Interviewer: The target is a DUF1905 domain-containing protein from Chitinophagaceae: MNKVVFTVTIEKFDAQGEKTGWTYFTIPAEKANRLKPGTKTSFRIKGYLDAVEIQAMAILPMGGGDFILPLKADLRKQLGKRKGDKLRVALEADDEPFRMNSDFLDCLADAPAAQATFEKMPGSHQRYYSKWIDAAKTEVTRTKRIAMAVSALEKGWDFGKMLRVQAGREQS

The starting design is a 71-residue minibinder: EKFIKNDLGKAVVTFSDYEFYAFLLVKKKGKSYIYELPKSDSFEDVEEEIKKYFNDDNIEEDIFFFDFDDD

Modelled complex:
Amino acid sequence: MNKVVFTVTIEKFDAQGEKTGWTYFTIPAEKANRLKPGTKTSFRIKGYLDAVEIQAMAILPMGGGDFILPLKADLRKQLGKRKGDKLRVALEADDEPFRMNSDFLDCLADAPAAQATFEKMPGSHQRYYSKWIDAAKTEVTRTKRIAMAVSALEKGWDFGKMLRVQAGREQS
Amino acid sequence: EKFIKNDLGKAVVTFSDYEFYAFLLVKKKGKSYIYELPKSDSFEDVEEEIKKYFNDDNIEEDIFFFDFDDD
């Protein structure tokens, strides 16, 4: 699998409403096809953005065969870059399998009703729980999220319902 | 605005401030942009809105939990 090396300009969507002002760069269709031929759905990449190493970063189809990589604030701070700046990228497809949070899986194994609910879900929905758990910045929060996920799954709730009940918008 | 299938990339959902936000990634006439769908406190409402654009019963793999961190 060959690296694809090119220069991009960091872009930002025009803010038309809340949560729409994403900072990103574009991977043109030709380059995306060299990364993973024939793929039209989201996939993961690894490599370097300037001198910053990245792994397992999802790129999203944009339409017309292009993909984008959203640049979150922490990554932009590491890069020291913003909209309009040039960025040299050296990318390759990242075929490493996604790994579920092991503590979460251990807790599911001890909760048969939750495990059954979880196993029936599509892979993308299963990954929502694990990604949300892993995003916790502290061990206390991470443990709390595991407990919440297991409890929601025991009740047969999907990820969306779990979040709504957590926010106090919906009674259990 | 109407979109043809080739205009659309991905549907993205995020949860913030007690609401689900939904977006379509669009490239049309050489321009890349986010098309904002109605936000809702109901995930099911957001799913139904997304389905109108993809004419597809199985959209769950297109739904990402994505923290938007720009202000």

How does it sit?

Designer: Every structure and binding effect here is predicted by computation, not measured. The binder's strands cover target T20, W22, L60 and M62, and its K10 makes a backbone hydrogen bond with target P61. Binder F15 and F65 reach the target's helices.

Interviewer: The first mutant is F15->H/F23->Y/E36->Y/D67->Q. F15 contacts target L163 and A167, and F23 target K19, T20 and W22. E36 grazes the target's E18 loop, and D67 target K72. Does it outperform the start?

Designer: No, predicted binding is far worse, with no reliable placement on the target. Making the buried-looking phenylalanines more polar may be costly, but no mutation is isolated.

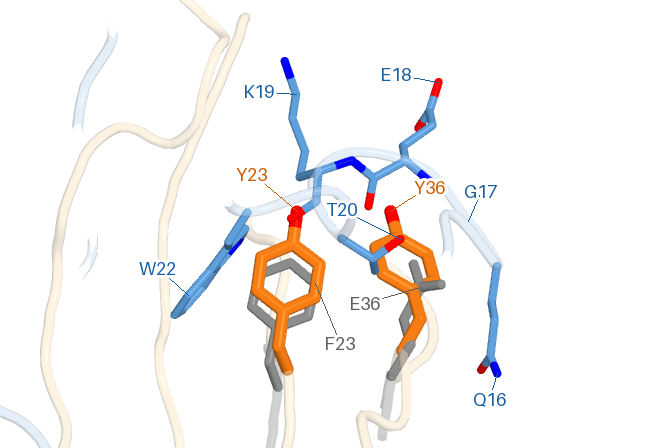
E36->Y and F23->Y overlaid on the earlier pose near target E18, K19, T20 and W22, with old side chains gray, new ones orange and target residues blue. The close-ups each come from a single predicted structure, whose polar contacts are dashed; the discussion ignores those that don't recur across predictions.

Interviewer: Does binding survive F20->A/S42->Q intact? F20 lies against target G160, and binder S42 skims target R164.

Designer: No, it is predicted to weaken sharply, and the docking becomes uncertain. Glycine leaves room that a ring can fill and alanine probably cannot, though the glutamine could also contribute.

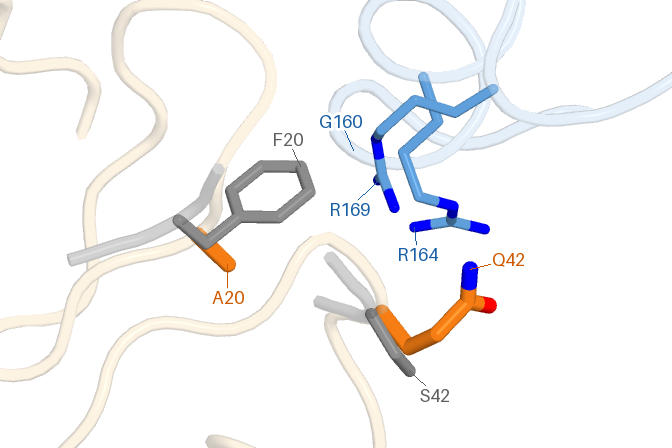
F20->A and S42->Q overlaid on the earlier pose, with target G160, R164 and R169.

Interviewer: How would I4->S/K10->Q change engagement? I4 has no lasting target contact, while K10 rests against target P61 and bonds to its backbone.

Designer: Predicted engagement strengthens greatly, making this the incumbent, the best design so far. Q10 keeps that bond and adds target L60, while binder E61 gains a salt bridge to target R127. Shedding positive charge may suit this lysine- and arginine-rich surface, although S4, still out of contact, could matter too.

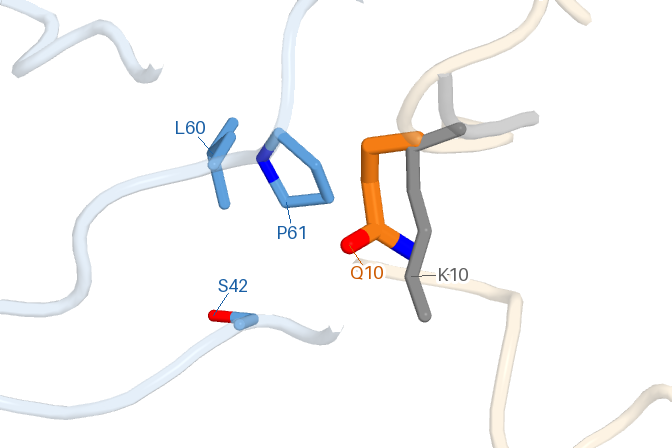
K10->Q beside target S42, L60 and P61.

Interviewer: Is it correct that V12->T/E44->D outperforms the incumbent? V12 touches target W22, and E44 sits near the like-charged target D158.

Designer: No, it underperforms badly in the prediction. T12 only brushes W22, and D44 remains near D158. Threonine swaps a methyl for a hydroxyl, plausibly a poor partner for tryptophan, but the mutations aren't separated.

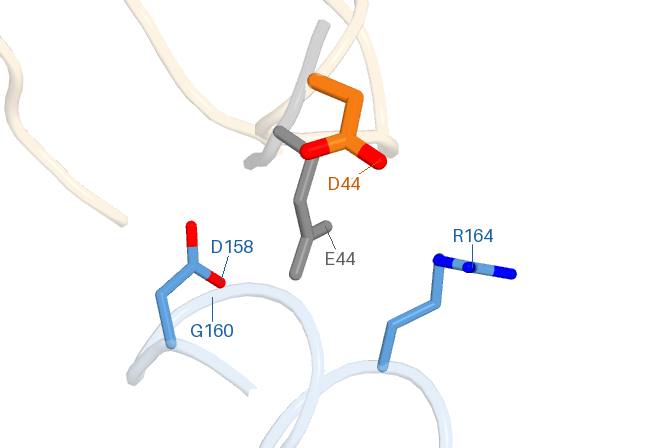
E44->D with target D158, G160 and R164.

Interviewer: Does binding hold up under I34->L/E61->Y? I34 nestles against target F13, T20 and W22, and E61 pairs with target R127.

Designer: No, modelled binding falls steeply, leaving no trustworthy pose. Leucine branches differently and might fit that patch poorly, while tyrosine removes a charge.

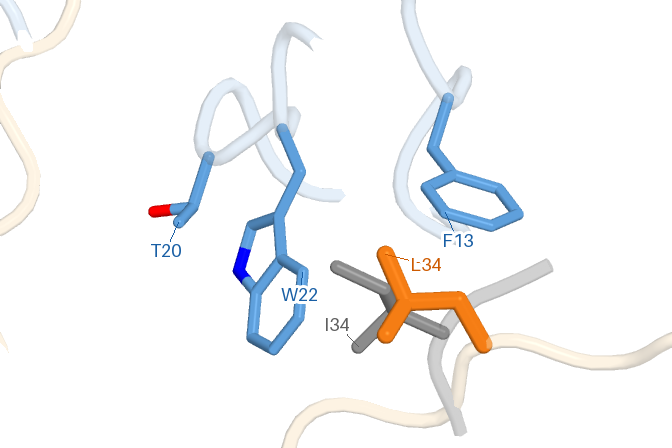
I34->L among target F13, T20 and W22.

Interviewer: What does E60->Y/F64->W/D67->S/F68->T do to engagement? E60 contacts target S124 and Y128, and F64 target A58 and L60. D67 pairs with target R145, and F68 lies along target K19, G21 and W22.

Designer: It weakens predicted engagement. The binder shifts, Y60, W64 and T68 hold no lasting contacts, and S67 just grazes target K72. Lost ring packing and lost acidic charge are both plausible causes.

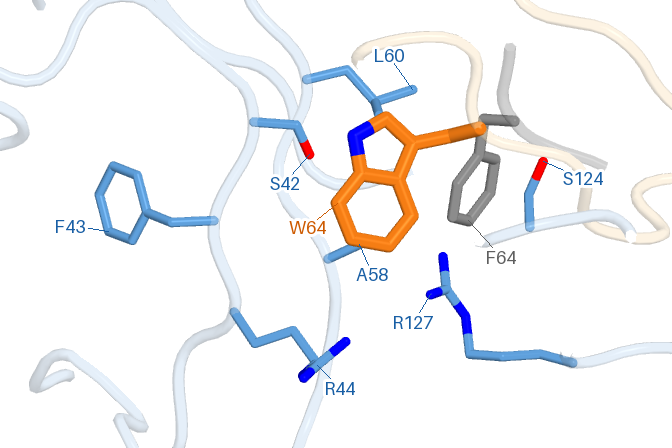
F64->W with target residues including S42, R44, A58 and L60.

Interviewer: Does E61->Y/F64->I beat the incumbent? E61 bridges to target R127, and F64 covers target A58 and L60.

Designer: No, it is predicted to bind far less well. Y61 hardly reaches target Y128, and I64 keeps only L60. Both mutants carrying Y61 fare badly, which casts suspicion on it without isolating it.

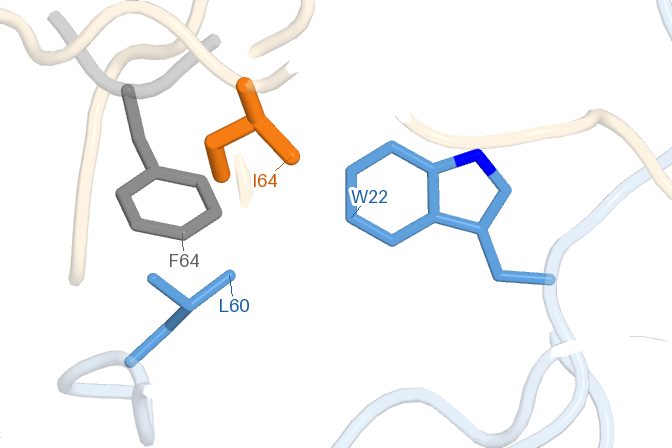
F64->I near target W22 and L60, with the old binder overlaid on the new pose.

Interviewer: Does binding survive S32->N/E36->Q/F54->K/D62->E? S32 touches target M62, E36 skims target G17, E18 and T20, and F54 and D62 have no regular partners.

Designer: Yes, predicted binding improves, and this becomes the incumbent. N32 keeps M62 and hydrogen-bonds to target Y24, while Q36 bonds to the backbone of target E18 and K19. E62 hydrogen-bonds to target S42, touches target L60 and forms a salt bridge with target K131. K54 stays out of contact. Longer reach and less repulsion from E18 probably help, even though binder E61 loses target R127.

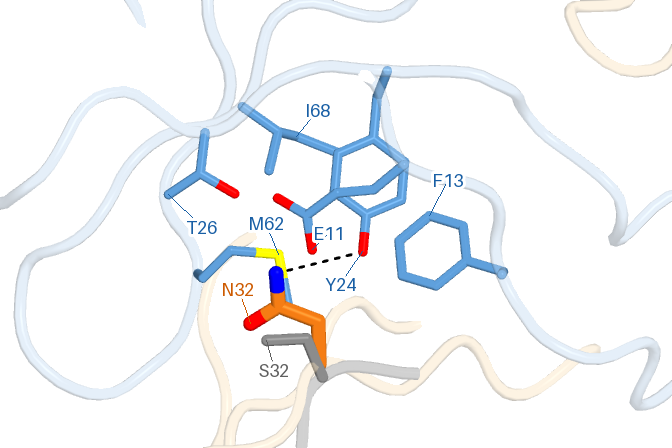
S32->N with target residues including F13, Y24 and M62.

Interviewer: How would I34->N/E62->M affect engagement? I34 sits against target F13, T20 and W22, and E62 engages target S42, L60 and K131.

Designer: Computed engagement drops heavily, and no dependable pose emerges. Asparagine brings an amide to a largely hydrophobic patch, and methionine cannot form a salt bridge. Either might explain it.

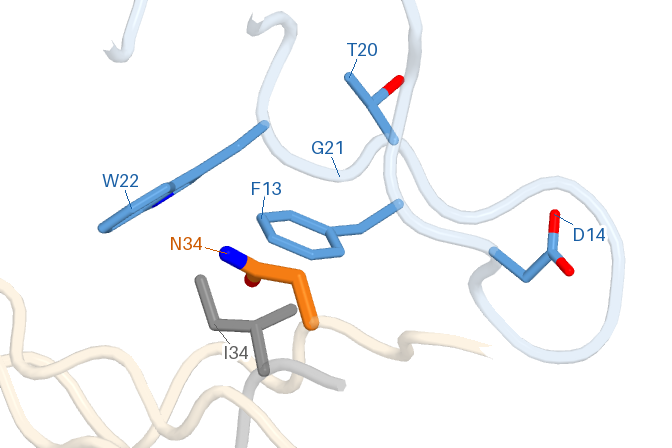
I34->N near target F13, T20 and W22.

Interviewer: Is G9->T/I63->D better than the incumbent? G9 lightly touches target P61, M62 and G63, and I63 leans on target Y128.

Designer: No, it is predicted to underperform. T9 bonds to the P61 backbone and contacts M62, but D63 leaves Y128, and binder K27 loses packing against target G63 and D66. Those losses seem to outweigh the gains.

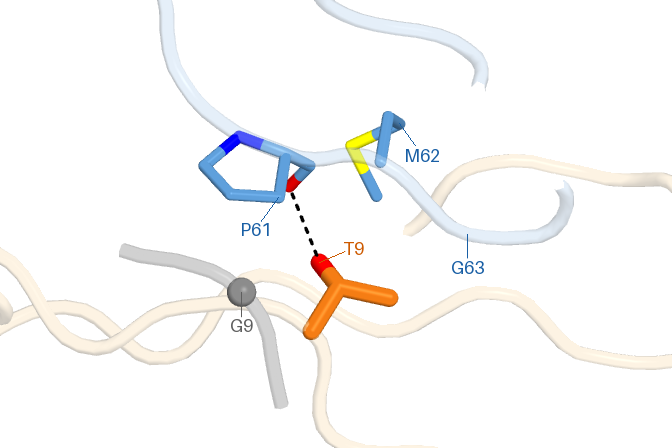
G9->T beside target P61, M62 and G63.

Interviewer: Does binding come through K27->Y/F68->L intact? K27 runs along target M62 and G63 and pairs with target D66. F68 now contacts target W22, P70 and K72.

Designer: No, predicted binding is much weaker. Y27 lies over target M62, G63 and G64 without the salt bridge, and L68 retains only W22. The site appears to prefer the positive charge, the broad ring, or both.

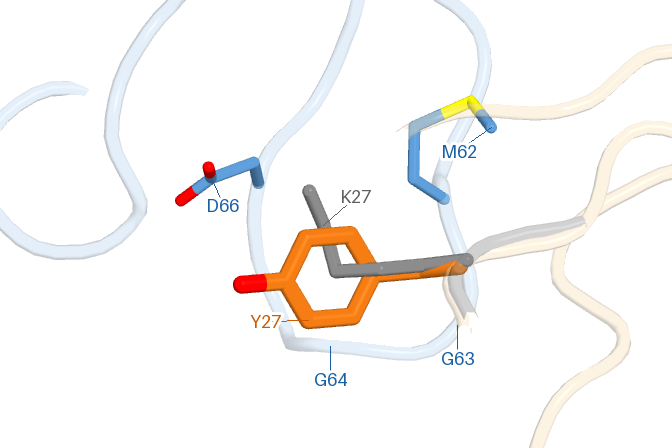
K27->Y with target M62, G63, G64 and D66.

Interviewer: How does Y21->A/D70->M change engagement? Y21 hydrogen-bonds to target E18 and touches target K19. D70 bonds to the backbone of target A73 and pairs with target R76.

Designer: It greatly weakens modelled engagement. Neither replacement keeps a stable contact, and binder F23 and I34 lose target T20. Y21 may help hold that target loop against the binder, though D70's loss confounds this.

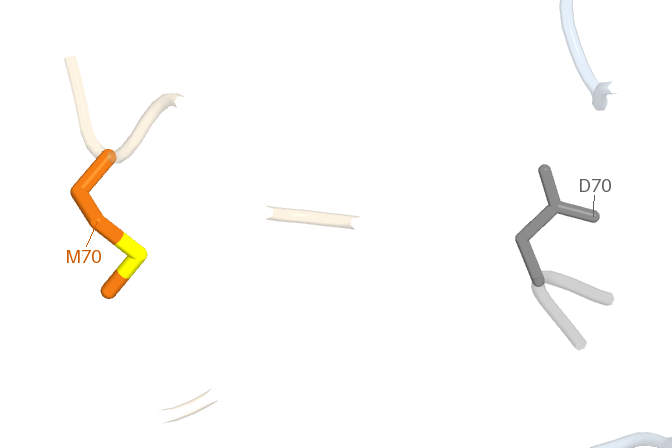
D70->M, with the old binder overlaid on the new pose and no target residue near enough to draw.

Interviewer: Does Y18->W/F23->M/D41->E/F43->V outperform the incumbent? Y18 contacts target A167 and R169, and F23 target K19, T20 and W22. D41 touches target R164, and F43 target H125 and Y128.

Designer: No, the prediction is far worse. W18 adds R164 and E41 gains a salt bridge to R169, but M23 keeps only W22 and V43 only Y128. Binder Y21 also loses target E18 and K19. The new contacts apparently cannot repay the lost aromatic coverage.

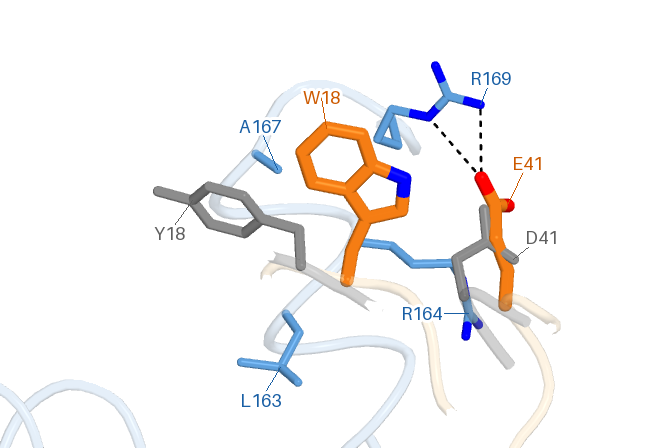
Y18->W and D41->E with target L163, R164, A167 and R169.

Interviewer: Does binding withstand Q36->E/E62->D? Q36 bonds to the backbone of target E18 and K19, and E62 reaches target S42, L60 and K131.

Designer: No, it is expected to weaken. E36 keeps the backbone bonds but puts negative charge near E18, and the shorter D62 loses its partners. Since these mutations restore starting residues, at least one of Q36 and E62 likely contributes to the earlier gain.

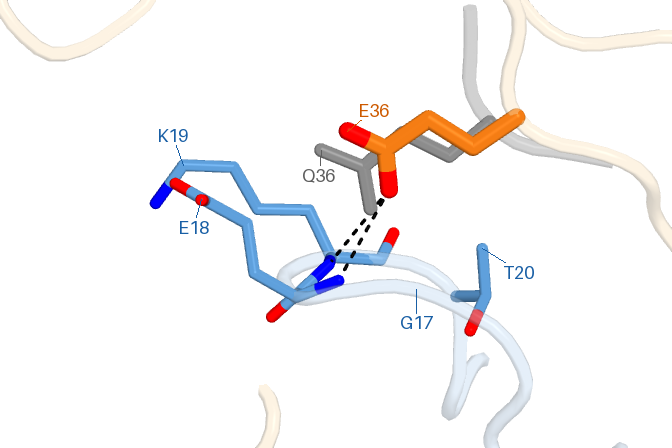
Q36->E beside target G17, E18, K19 and T20.

Interviewer: What would Q10->E/N32->L/Q36->E/E61->L do to engagement? Q10 contacts target L60 and P61, N32 target Y24 and M62, and Q36 the backbone of target E18 and K19. E61 now hydrogen-bonds to target Y128.

Designer: Predicted engagement weakens substantially. E10 keeps its contacts, and L32 adds target F13 but cannot hydrogen-bond to Y24. E36 disengages, and L61 merely grazes target Y128 and K131. Lost hydrogen bonds are a plausible cause, with no single mutation established as responsible.

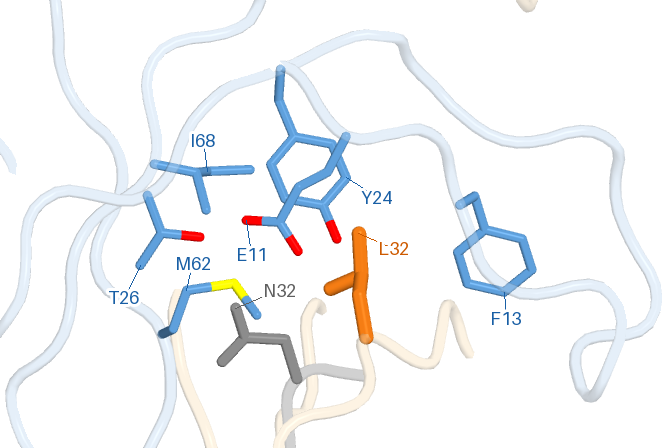
N32->L among target F13, Y24, M62 and I68.

Interviewer: Is L8->S/D70->E an improvement on the incumbent? L8 has no persistent target contact, and D70 holds target A73 and R76.

Designer: No, computed binding is far poorer. S8 remains out of contact. E70 still touches A73 and makes a backbone hydrogen bond with R76, but loses the salt bridge, and binder E62 leaves target S42. Aspartate's length may matter, or L8 may support the fold; the contacts don't settle it.

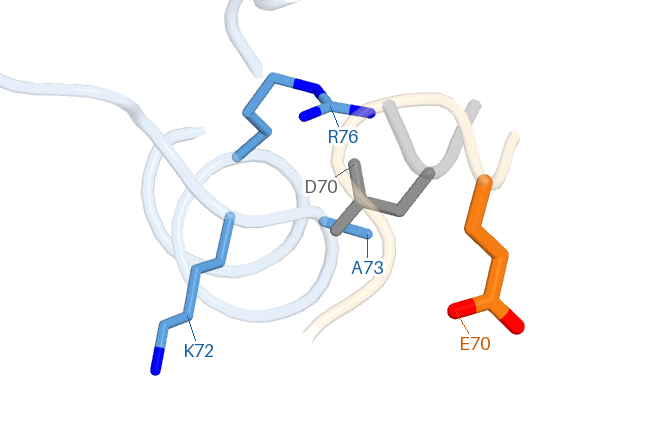
D70->E with target K72, A73 and R76.

Interviewer: Which design is best overall?

Designer: The one carrying I4->S/K10->Q and S32->N/E36->Q/F54->K/D62->E. It has a confidently modelled interface and is predicted to bind far better than the start: EKFSKNDLGQAVVTFSDYEFYAFLLVKKKGKNYIYQLPKSDSFEDVEEEIKKYKNDDNIEEEIFFFDFDDD

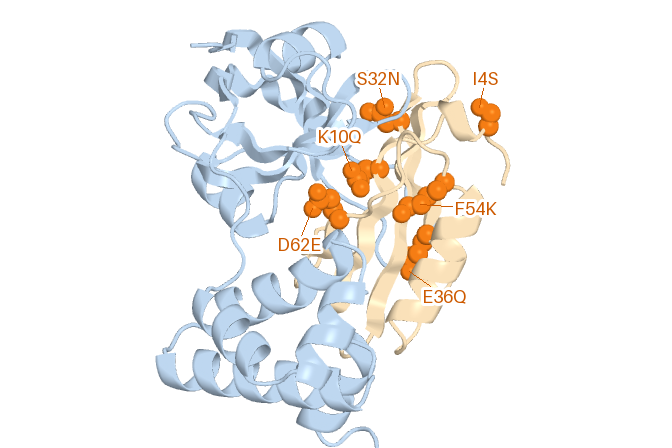
The final complex, with the target pale blue, the binder pale orange and side chains that differ from the start as orange spheres.

Interviewer: What does this target want from a binder?

Designer: The predictions favor a hydrophobic centre, with binder V12, F23, L25, I34 and F68 around target W22 and its neighbours. They also favor binder rings at the margins: Y21 at target E18 and K19, F43 at target H125 and Y128, and F64 at target A58.

Around these, they favor polar side chains of the right length and charge. On the binder, that means neutral amides at Q10, N32 and Q36, a positive K27 facing target D66, and acids at E61, E62 and D70 facing target Y128, K131 and R76.

They disfavor shrinking the contacting rings, making the centre polar, placing an acid beside target E18, and replacing those acids with uncharged residues. Even swaps between aspartate and glutamate deserve caution. Because every mutant combines mutations, each preference at a single position remains an inference.